Client: The target is the glucose-specific IIA component of the PTS system from Breznakia: MLFKRSQKNEIYAPVDGIYVKQELINDPTYATTIMGVGCGVRPANNIVKSPVDGEIMMVFPTGHAVGLKRKDGVEILIHIGIDTVNLQGKGFTTLVKQGDKVNVGAELVRFDQEIIKQNDLDPTVIVIFTNTNGHEITLHNESESITTRDVIADVK

The starting binder is a nanobody: QVQLVESGGGLVQAGGSLRLSCAASGRSISGDSVGWFRQAPGKEREIVGAIYGSGGSTYYADSVRGRVTISRDYAQNTVYLQMNSLKPEDTAVYYCAAVRLIIDYDTYYFQPKIYWGQGTQVTVSS

Predicted complex (target, then binder):
């Protein structure tokens, strides 16, 4: 690999807020690692940004979840809140579509966490590595307070 | 919907091996993440490991470090848990579970749900 540039291996936080360890996510579907390793962020603002350079593989019609794929084949699900599919799109505005190429920090979804809370739902933004494609994912959790400029994981 | 049936449990001496099977019916689970969990008497259910999607990446809990392997047989719609070097502490009811990760726009009314098997008893004697 003498003359090949290294692939960028940092995964950024998808939203500003408070880091949530995976086991503390209040939904066993995401907390138990059965869907993949991951973490959460209790959001401090209302815009989800891309944690990676990659392609939008899926945007749920309700806007509450987005799937991304990196060039190296690593796949990431971002799920905004818990049980928020039940809002049927209320409070979500998607800013991207399937097939879009995005860089780290690209705005993906604008959401209204007050609507989420008013419906007695948890607004935690969940990040799951749904396909590691043979790569090792190392989670970082050194800071409780994070921004979208902070690294939350490395792909090796 | 999917039905999961575990088999292969039983009594085994410490140091021995067992292979558990999780056979699925009702639909293919080739695209699902499938996990193995266990619950010992008086303890909470804990993950043993998982095999993810059609890509085949695996995860294993530290408590079974180096002693278990999860594999998938696509033709038989079955996921296996190979357990080696068994210890009395591995005695538990073992459950498999499946969750469908991502489905198309027509299924946005279906949230990811964990579907559980009924469990199979593994007893490791000294």
């Amino acid at each position: 690999m003498l003359f090949k540039r290294s692939q960028k291996n940092e995964i950024y936080a998808p939203v500003d807020g408070i880091y949530v360890k995976q086991e503390l996510i209040n939904d066993p579907t995401y907390a138990t690692t059965i869907m993949g390793v991951g973490c959460g962020v209790r959001p401090a603002n209302n815009i989800v940004k891309s944690p990676v350079d990659g392609e939008i593989m899926m945007v749920f019609p309700t806007g509450h979840a987005v799937g991304l794929k990196r060039k190296d084949g690593v796949e990431i699900l971002i799920h905004i809140g818990i049980d928020t599919v039940n809002l049927q799109g209320k409070g979500f505005t998607t800013l991207v579509k399937q097939g879009d190429k995005v860089n780290v920090g690209a705005e993906l979804v604008r959401f209204d966490q007050e609507i989420i809370k008013q419906n007695d739902l948890d607004p935690t933004v969940i990040v799951i590595f749904t396909n590691t494609n043979g790569h090792e994912i190392t989670l970082h959790n050194e800071s409780e307070s994070i921004t979208t400029r902070d690294v939350i994981a490395d792909v090796k | 919907q999917v039905q999961l049936v575990e088999s292969g449990g039983g009594l085994v001496q410490a140091g021995g091996s067992l292979r558990l099977s999780c056979a699925a019916s009702g639909r293919s689970i080739s695209g699902d993440s499938v996990g193995w969990f266990r619950q010992a008497p008086g303890k909470e259910r804990e993950i043993v490991g998982a095999i993810y999607g059609s890509g085949g990446s695996t995860y294993y809990a530290d408590s079974v470090r180096g002693r278990v392997t999860i594999s998938r047989d696509y033709a038989q719609n079955t996921v296996y848990l190979q357990m080696n070097s068994l210890k009395p502490e591995d005695t538990a009811v073992y459950y498999c579970a499946a969750v469908r990760l991502i489905i198309d726009y027509d299924t946005y009314y279906f949230q990811p749900k964990i579907y559980w098997g009924q469990g199979t008893q593994v007893t490791v004697s000294s």

Where do they meet?

Consultant: The site includes the target's stretch from Pro28 to Gly36, with nonpolar Ile34 and Met35, and a patch around Phe60, His64, His79 and Val85. All structures here, and all verdicts on binding, are computed rather than measured. Numbering is sequential along each chain, without an antibody scheme.

Client: The first trial is S33F, in CDR1, where the serine grazes target Ile34. Is this variant predicted to be a poorer binder than the starting design?

Consultant: Yes, a far poorer one in the predictions, so Ser33 stays. No reliable bound arrangement emerges. Possibly there is too little room for a ring.

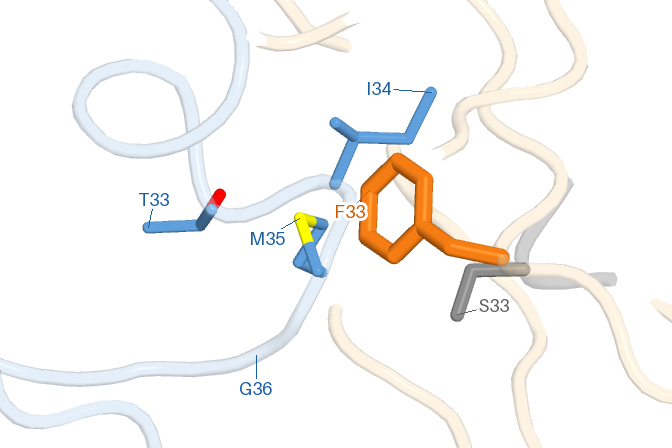
S33F is overlaid on the earlier pose, with the old side chain gray, the new one orange, and target Thr33, Ile34, Met35 and Gly36 blue. Here and below, any dashes link polar atoms that lie close in one sampled model; the text counts only contacts that most of the models share.

Client: Ile102, in CDR3, makes no consistent target contact. Before I put I102F on the order sheet, is it expected to hurt binding?

Consultant: No, it is predicted to help, and this variant becomes the current lead. The phenylalanine has no consistent partner either, so the contacts don't explain the gain.

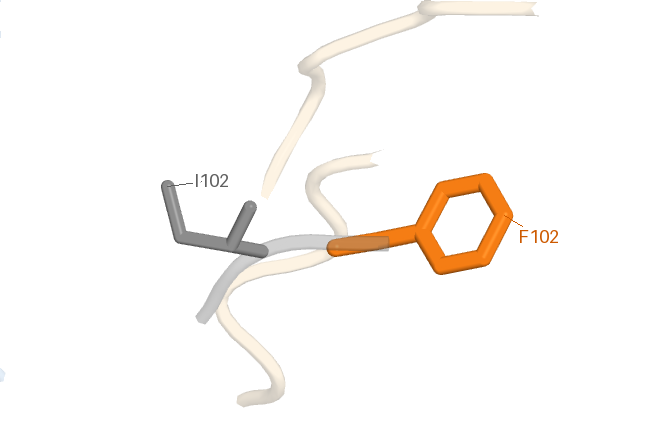
I102F is shown with the old binder overlaid on the new pose.

Client: Phe110, in CDR3, rests against target Phe60, Leu77 and His79. Does F110Y disrupt the modelled association?

Consultant: No, predicted association is about the same, and the current lead keeps Phe110. Of those partners, tyrosine retains only Phe60. An aromatic ring there may be enough, with the hydroxyl adding no net benefit.

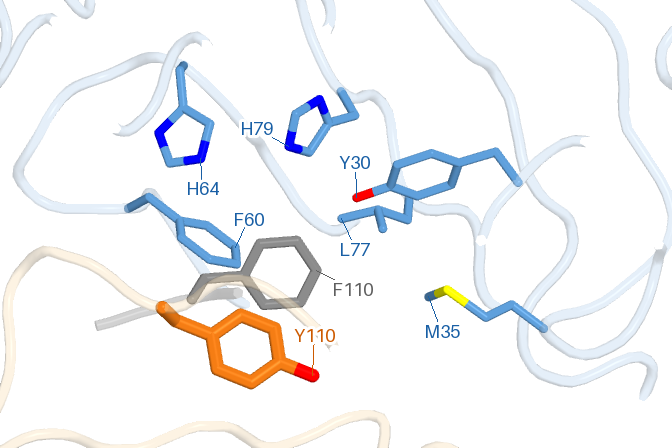
F110Y is shown with target Phe60, His64, Leu77 and His79.

Client: Val99, also in CDR3, sits against target Ile34 and Met35. Is predicted binding enhanced by V99I?

Consultant: No, it is predicted to diminish, so valine stays. Isoleucine touches the same pair, but the binder's Phe110 loses contact with target His79. The extra carbon may crowd a snug spot and nudge the loop.

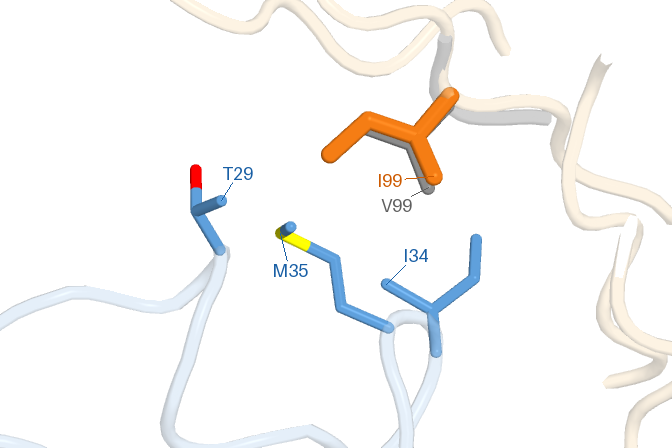
V99I is shown with target Thr29, Ile34 and Met35.

Client: S54D changes a CDR2 serine with no regular partner on the target. Is it modelled as worse at binding than the current lead?

Consultant: No, they're predicted to be comparable, and Ser54 stays. The aspartate reaches target Asn131, while the binder's Tyr108 leaves target Pro61. Those changes may offset each other.

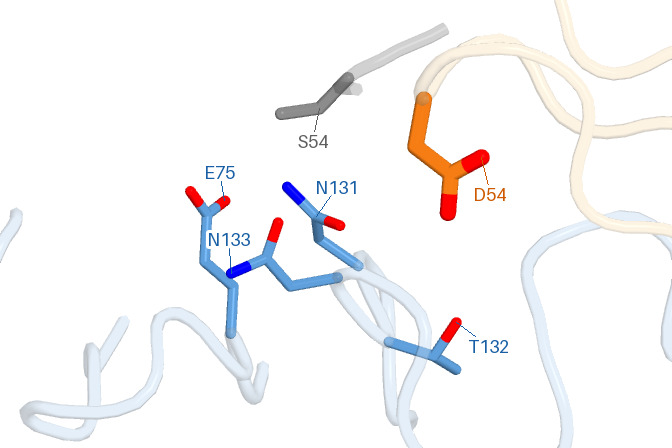
S54D is shown with target Glu75, Asn131, Thr132 and Asn133.

Client: Gln111, in CDR3, lies against target Val85. Is Q111E expected to be a poorer binder than the current lead?

Consultant: No, it is a better predicted binder, and the mutation is carried forward with I102F. Glutamate keeps the Val85 contact, hydrogen-bonds to target His64 and His79, and packs against the latter. A carboxylate accepts hydrogen bonds through both oxygens, which plausibly suits neighboring histidines, especially if either is protonated.

Elsewhere, binder Ser33 gains a hydrogen bond to target Ile34's backbone, and binder Ile114's backbone gains one to target Thr29. The binder's Ser57 and Tyr59 lose contacts.

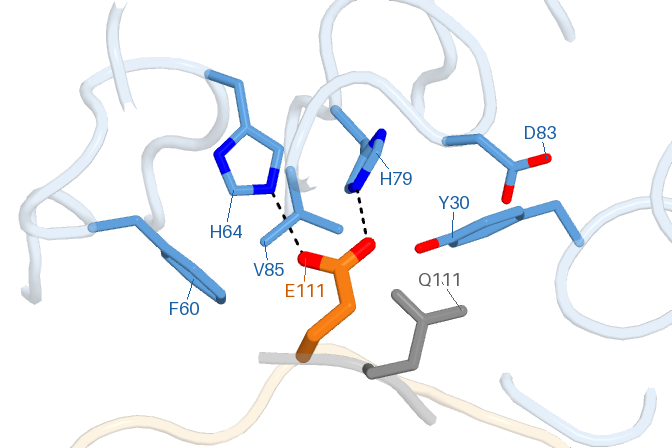
Q111E is shown with target His64, His79, Asp83 and Val85.

Client: Besides that backbone bond, Ile114 in CDR3 leans on target Thr29 and Ile34. Before I order I114Q, is it predicted to hurt binding?

Consultant: Yes, predicted binding suffers badly, and isoleucine stays. The variant has no dependable pose to inspect. A polar amide is probably a poor replacement for hydrocarbon beside target Ile34.

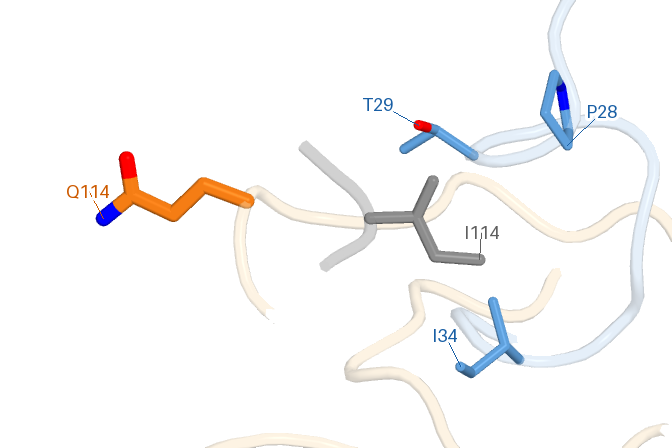
I114Q is overlaid on the earlier pose, beside target Pro28, Thr29 and Ile34.

Client: I114K replaces that same isoleucine against target Thr29 and Ile34. Does it disrupt the computed association?

Consultant: Yes, computed association is severely disrupted, so the current lead stands. The binder cannot be placed with confidence. Lysine has a long hydrocarbon stem, but partly burying its charged tip would likely be costly.

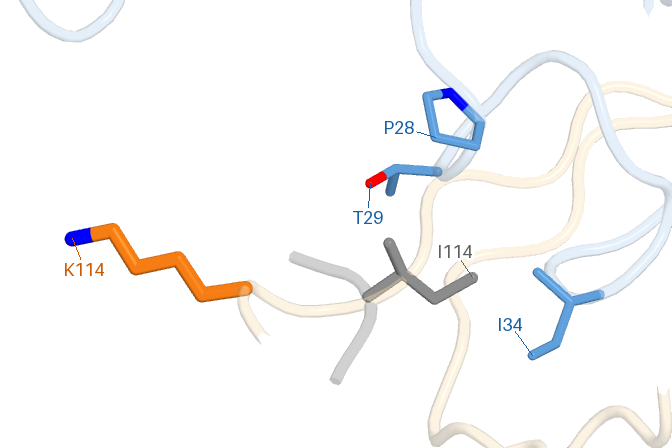
I114K is overlaid on the earlier pose, beside target Pro28, Thr29 and Ile34.

Client: Back at binder Val99, which touches target Ile34 and Met35, is modelled binding enhanced by V99F?

Consultant: No, modelled binding is greatly diminished, and Val99 remains. No convincing complex emerges. Since isoleucine and phenylalanine are both nonpolar and both larger than valine, I infer a size limit.

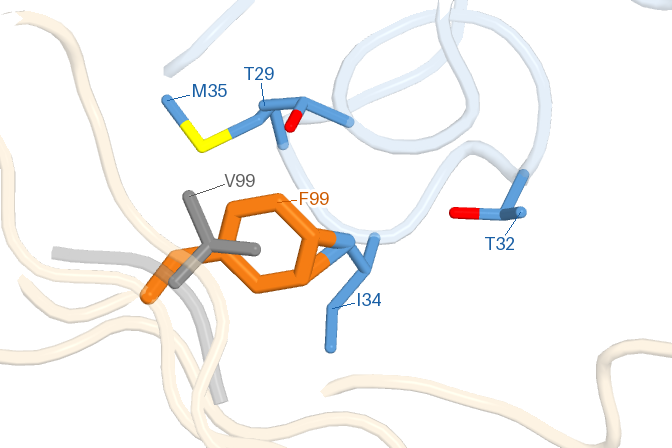
V99F is shown with target Thr29, Thr32, Ile34 and Met35.

Client: E111Q+I114L changes the glutamate bonded to both target histidines and the isoleucine against target Thr29 and Ile34. Is it predicted to bind worse than the current lead?

Consultant: Yes, far worse by prediction, and the pair is set aside. The binder shifts, Gln111 has no lasting contact, and Leu114 touches only target Ile34. Binder Pro112 trades target Phe60 for Thr29, and Ser33 loses its hydrogen bond. Losing the histidine bonds is a plausible cause, but this trial cannot separate the mutations.

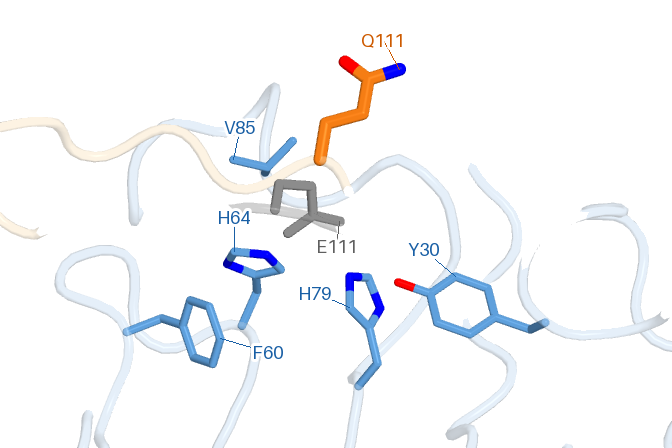
E111Q, from E111Q+I114L, is shown with target His64, His79 and Val85.

Client: The binder's Val34, in CDR1, only brushes the target's Ile34. Before V34E goes on the order sheet, should I expect it to hurt binding?

Consultant: No, it's predicted to be essentially neutral, and it isn't adopted. Glutamate also just brushes Ile34. Binder Ala50 and Tyr59 pick up target Ile34 and Thr33 respectively, while Ser33's hydrogen bond goes. This side chain seems to contribute little to the interface.

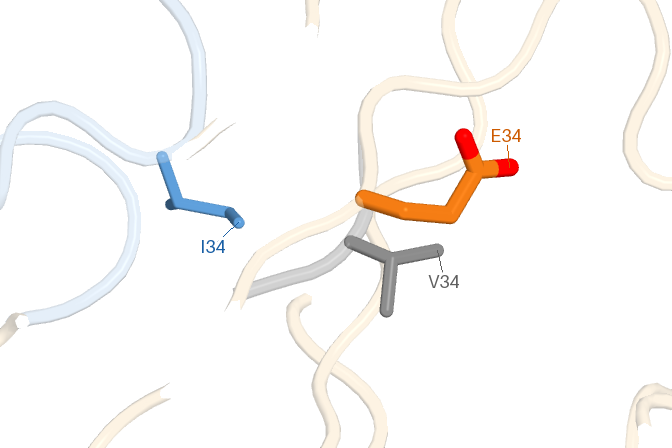
V34E is shown with target Ile34.

Client: Lys113, in CDR3, makes glancing contact with target Thr29. Does K113N disrupt the predicted association?

Consultant: No, predicted association is largely unaffected, and lysine stays. Asparagine is just as marginal, although binder Val99 now meets target Thr29 and binder Phe102 meets target Leu77. The positive charge appears dispensable.

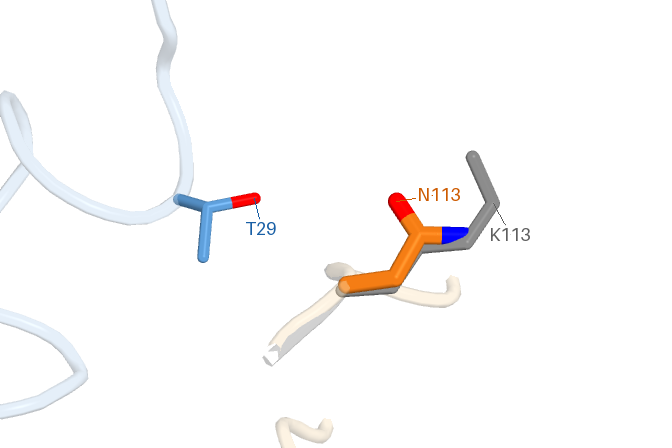
K113N is shown with target Thr29.

Client: In G31T+I114L, the CDR1 glycine has no stable target contact, while the isoleucine touches target Thr29 and Ile34. Is computed binding enhanced?

Consultant: Yes, computed binding is enhanced, and both mutations join the current lead. Thr31 finds no stable partner, while Leu114 covers target Pro28, Thr29 and Ile34, without the backbone bond. Binder Leu101 gains target Met58 and Phe60, and binder Tyr59 regains target Thr33. Ser33's hydrogen bond and Pro112's contact with Phe60 are lost.

Leucine's different branching may suit this patch, but neither mutation is tested alone, so the credit belongs to the pair.

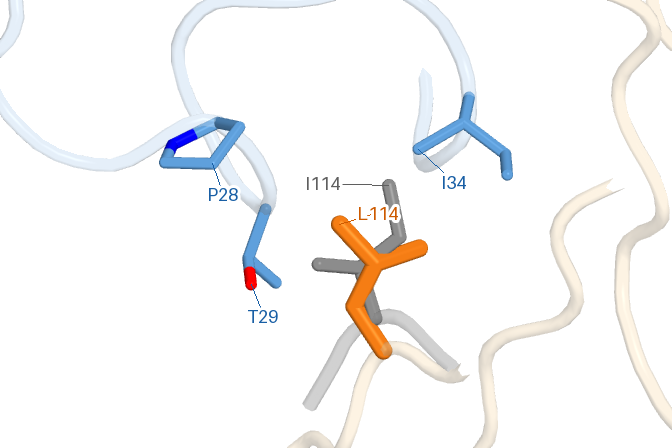
I114L, from G31T+I114L, is shown with target Pro28, Thr29 and Ile34.

Client: Tyr52, in CDR2, hydrogen-bonds to target Thr33's backbone and lies across Ile34, Met35 and Gly36. Binder Glu111 holds the histidines. Is Y52T+E111I a poorer predicted binder than the current lead?

Consultant: Yes, it is predicted to be much poorer, and neither mutation is kept. The pose moves, Thr52 merely skims target Met35 and Thr130, and Ile111 has no persistent contact. Binder Ser33, Ala50 and Ser57 gain contacts, but Leu101 and Phe110 both leave target Met58, and Leu101 leaves Phe60 too. Threonine lacks tyrosine's reach, and isoleucine's side chain cannot hydrogen-bond, so either could be responsible.

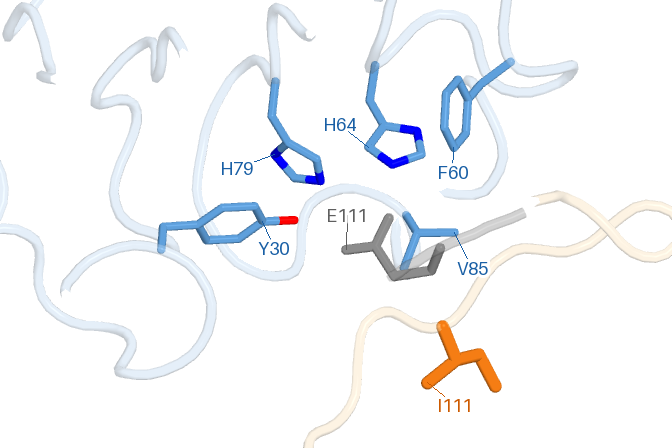
E111I, from Y52T+E111I, is shown with target His64, His79 and Val85.

Client: E111Q alone puts an amide where the carboxylate meets target His64, His79 and Val85. Before I order it, does it hurt modelled binding?

Consultant: Yes, modelled binding suffers greatly, so Glu111 stays. Glutamine keeps only Val85, and the binder repositions. Its Leu101 swaps target Met58 and Phe60 for Met35, and its Phe110 leaves Met58 while gaining a backbone hydrogen bond to target His64.

With side-chain shape nearly unchanged, this points to the carboxylate itself. It also suggests that E111Q drives the loss in E111Q+I114L.

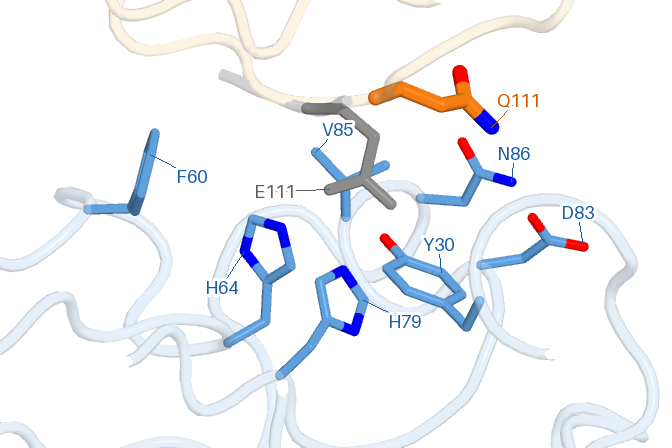
E111Q is shown with target His64, His79, Val85 and Asn86.

Client: Binder Leu114 nestles against target Pro28, Thr29 and Ile34. Is L114Y expected to disrupt association?

Consultant: Yes, severe disruption is predicted, and leucine is retained. There is no trustworthy pose, but a rigid ring with a polar tip may be too bulky for a spot that accepts leucine and isoleucine.

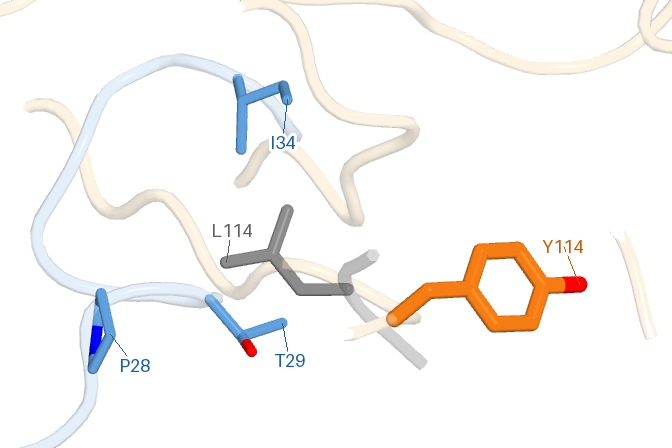
L114Y is overlaid on the earlier pose, beside target Pro28, Thr29 and Ile34.

Client: Arg100, in CDR3, has no sustained contact with the target. Is predicted binding enhanced by R100E?

Consultant: No, it is predicted to fall sharply, so arginine stays. Glutamate makes no sustained contact either, and binder Leu114 loses target Thr29, which hardly explains so large a drop. Reversing the charge might alter the loop's shape or longer-range electrostatics.

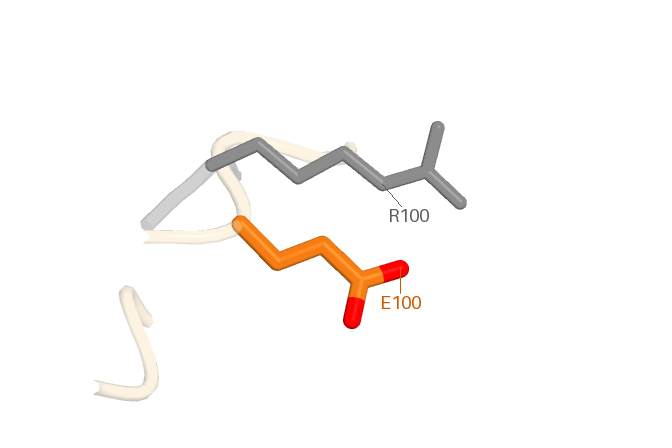
R100E is shown with no target residue near enough to draw.

Client: Which design comes out best overall?

Consultant: The one carrying G31T+I102F+Q111E+I114L. It is predicted to bind far better than the start, and its interface is modelled with confidence.

Its sequence is: QVQLVESGGGLVQAGGSLRLSCAASGRSISTDSVGWFRQAPGKEREIVGAIYGSGGSTYYADSVRGRVTISRDYAQNTVYLQMNSLKPEDTAVYYCAAVRLFIDYDTYYFEPKLYWGQGTQVTVSS

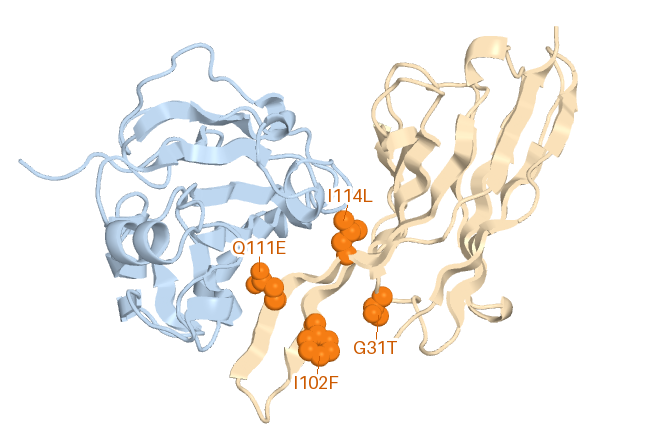
The whole final complex shows the target pale blue, the binder pale orange, and side chains that differ from the start as orange spheres.

Client: What does this target want from a binder?

Consultant: The predictions favor glutamate at binder position 111, bonded to target His64 and His79, amid closely fitted nonpolar packing. They favor small valine at 99 against target Ile34 and Met35, and a branched aliphatic residue at 114, with leucine covering target Pro28, Thr29 and Ile34.

In the best model, binder Tyr52 spans target Thr33 to Gly36, with Phe37, Ile47 and Tyr59 on the same stretch, though none is tested alone. Binder Leu101 and Phe110 cover target Met58 and Phe60, and tyrosine is tolerated at 110. Phe102 and Arg100 are favored for reasons the contacts leave open, and Thr31 is supported only alongside Leu114.

The predictions argue against removing the carboxylate at binder position 111, enlarging 99, placing polar, charged or bulky aromatic side chains at 114, adding a large ring at 33, or reversing the charge at 100.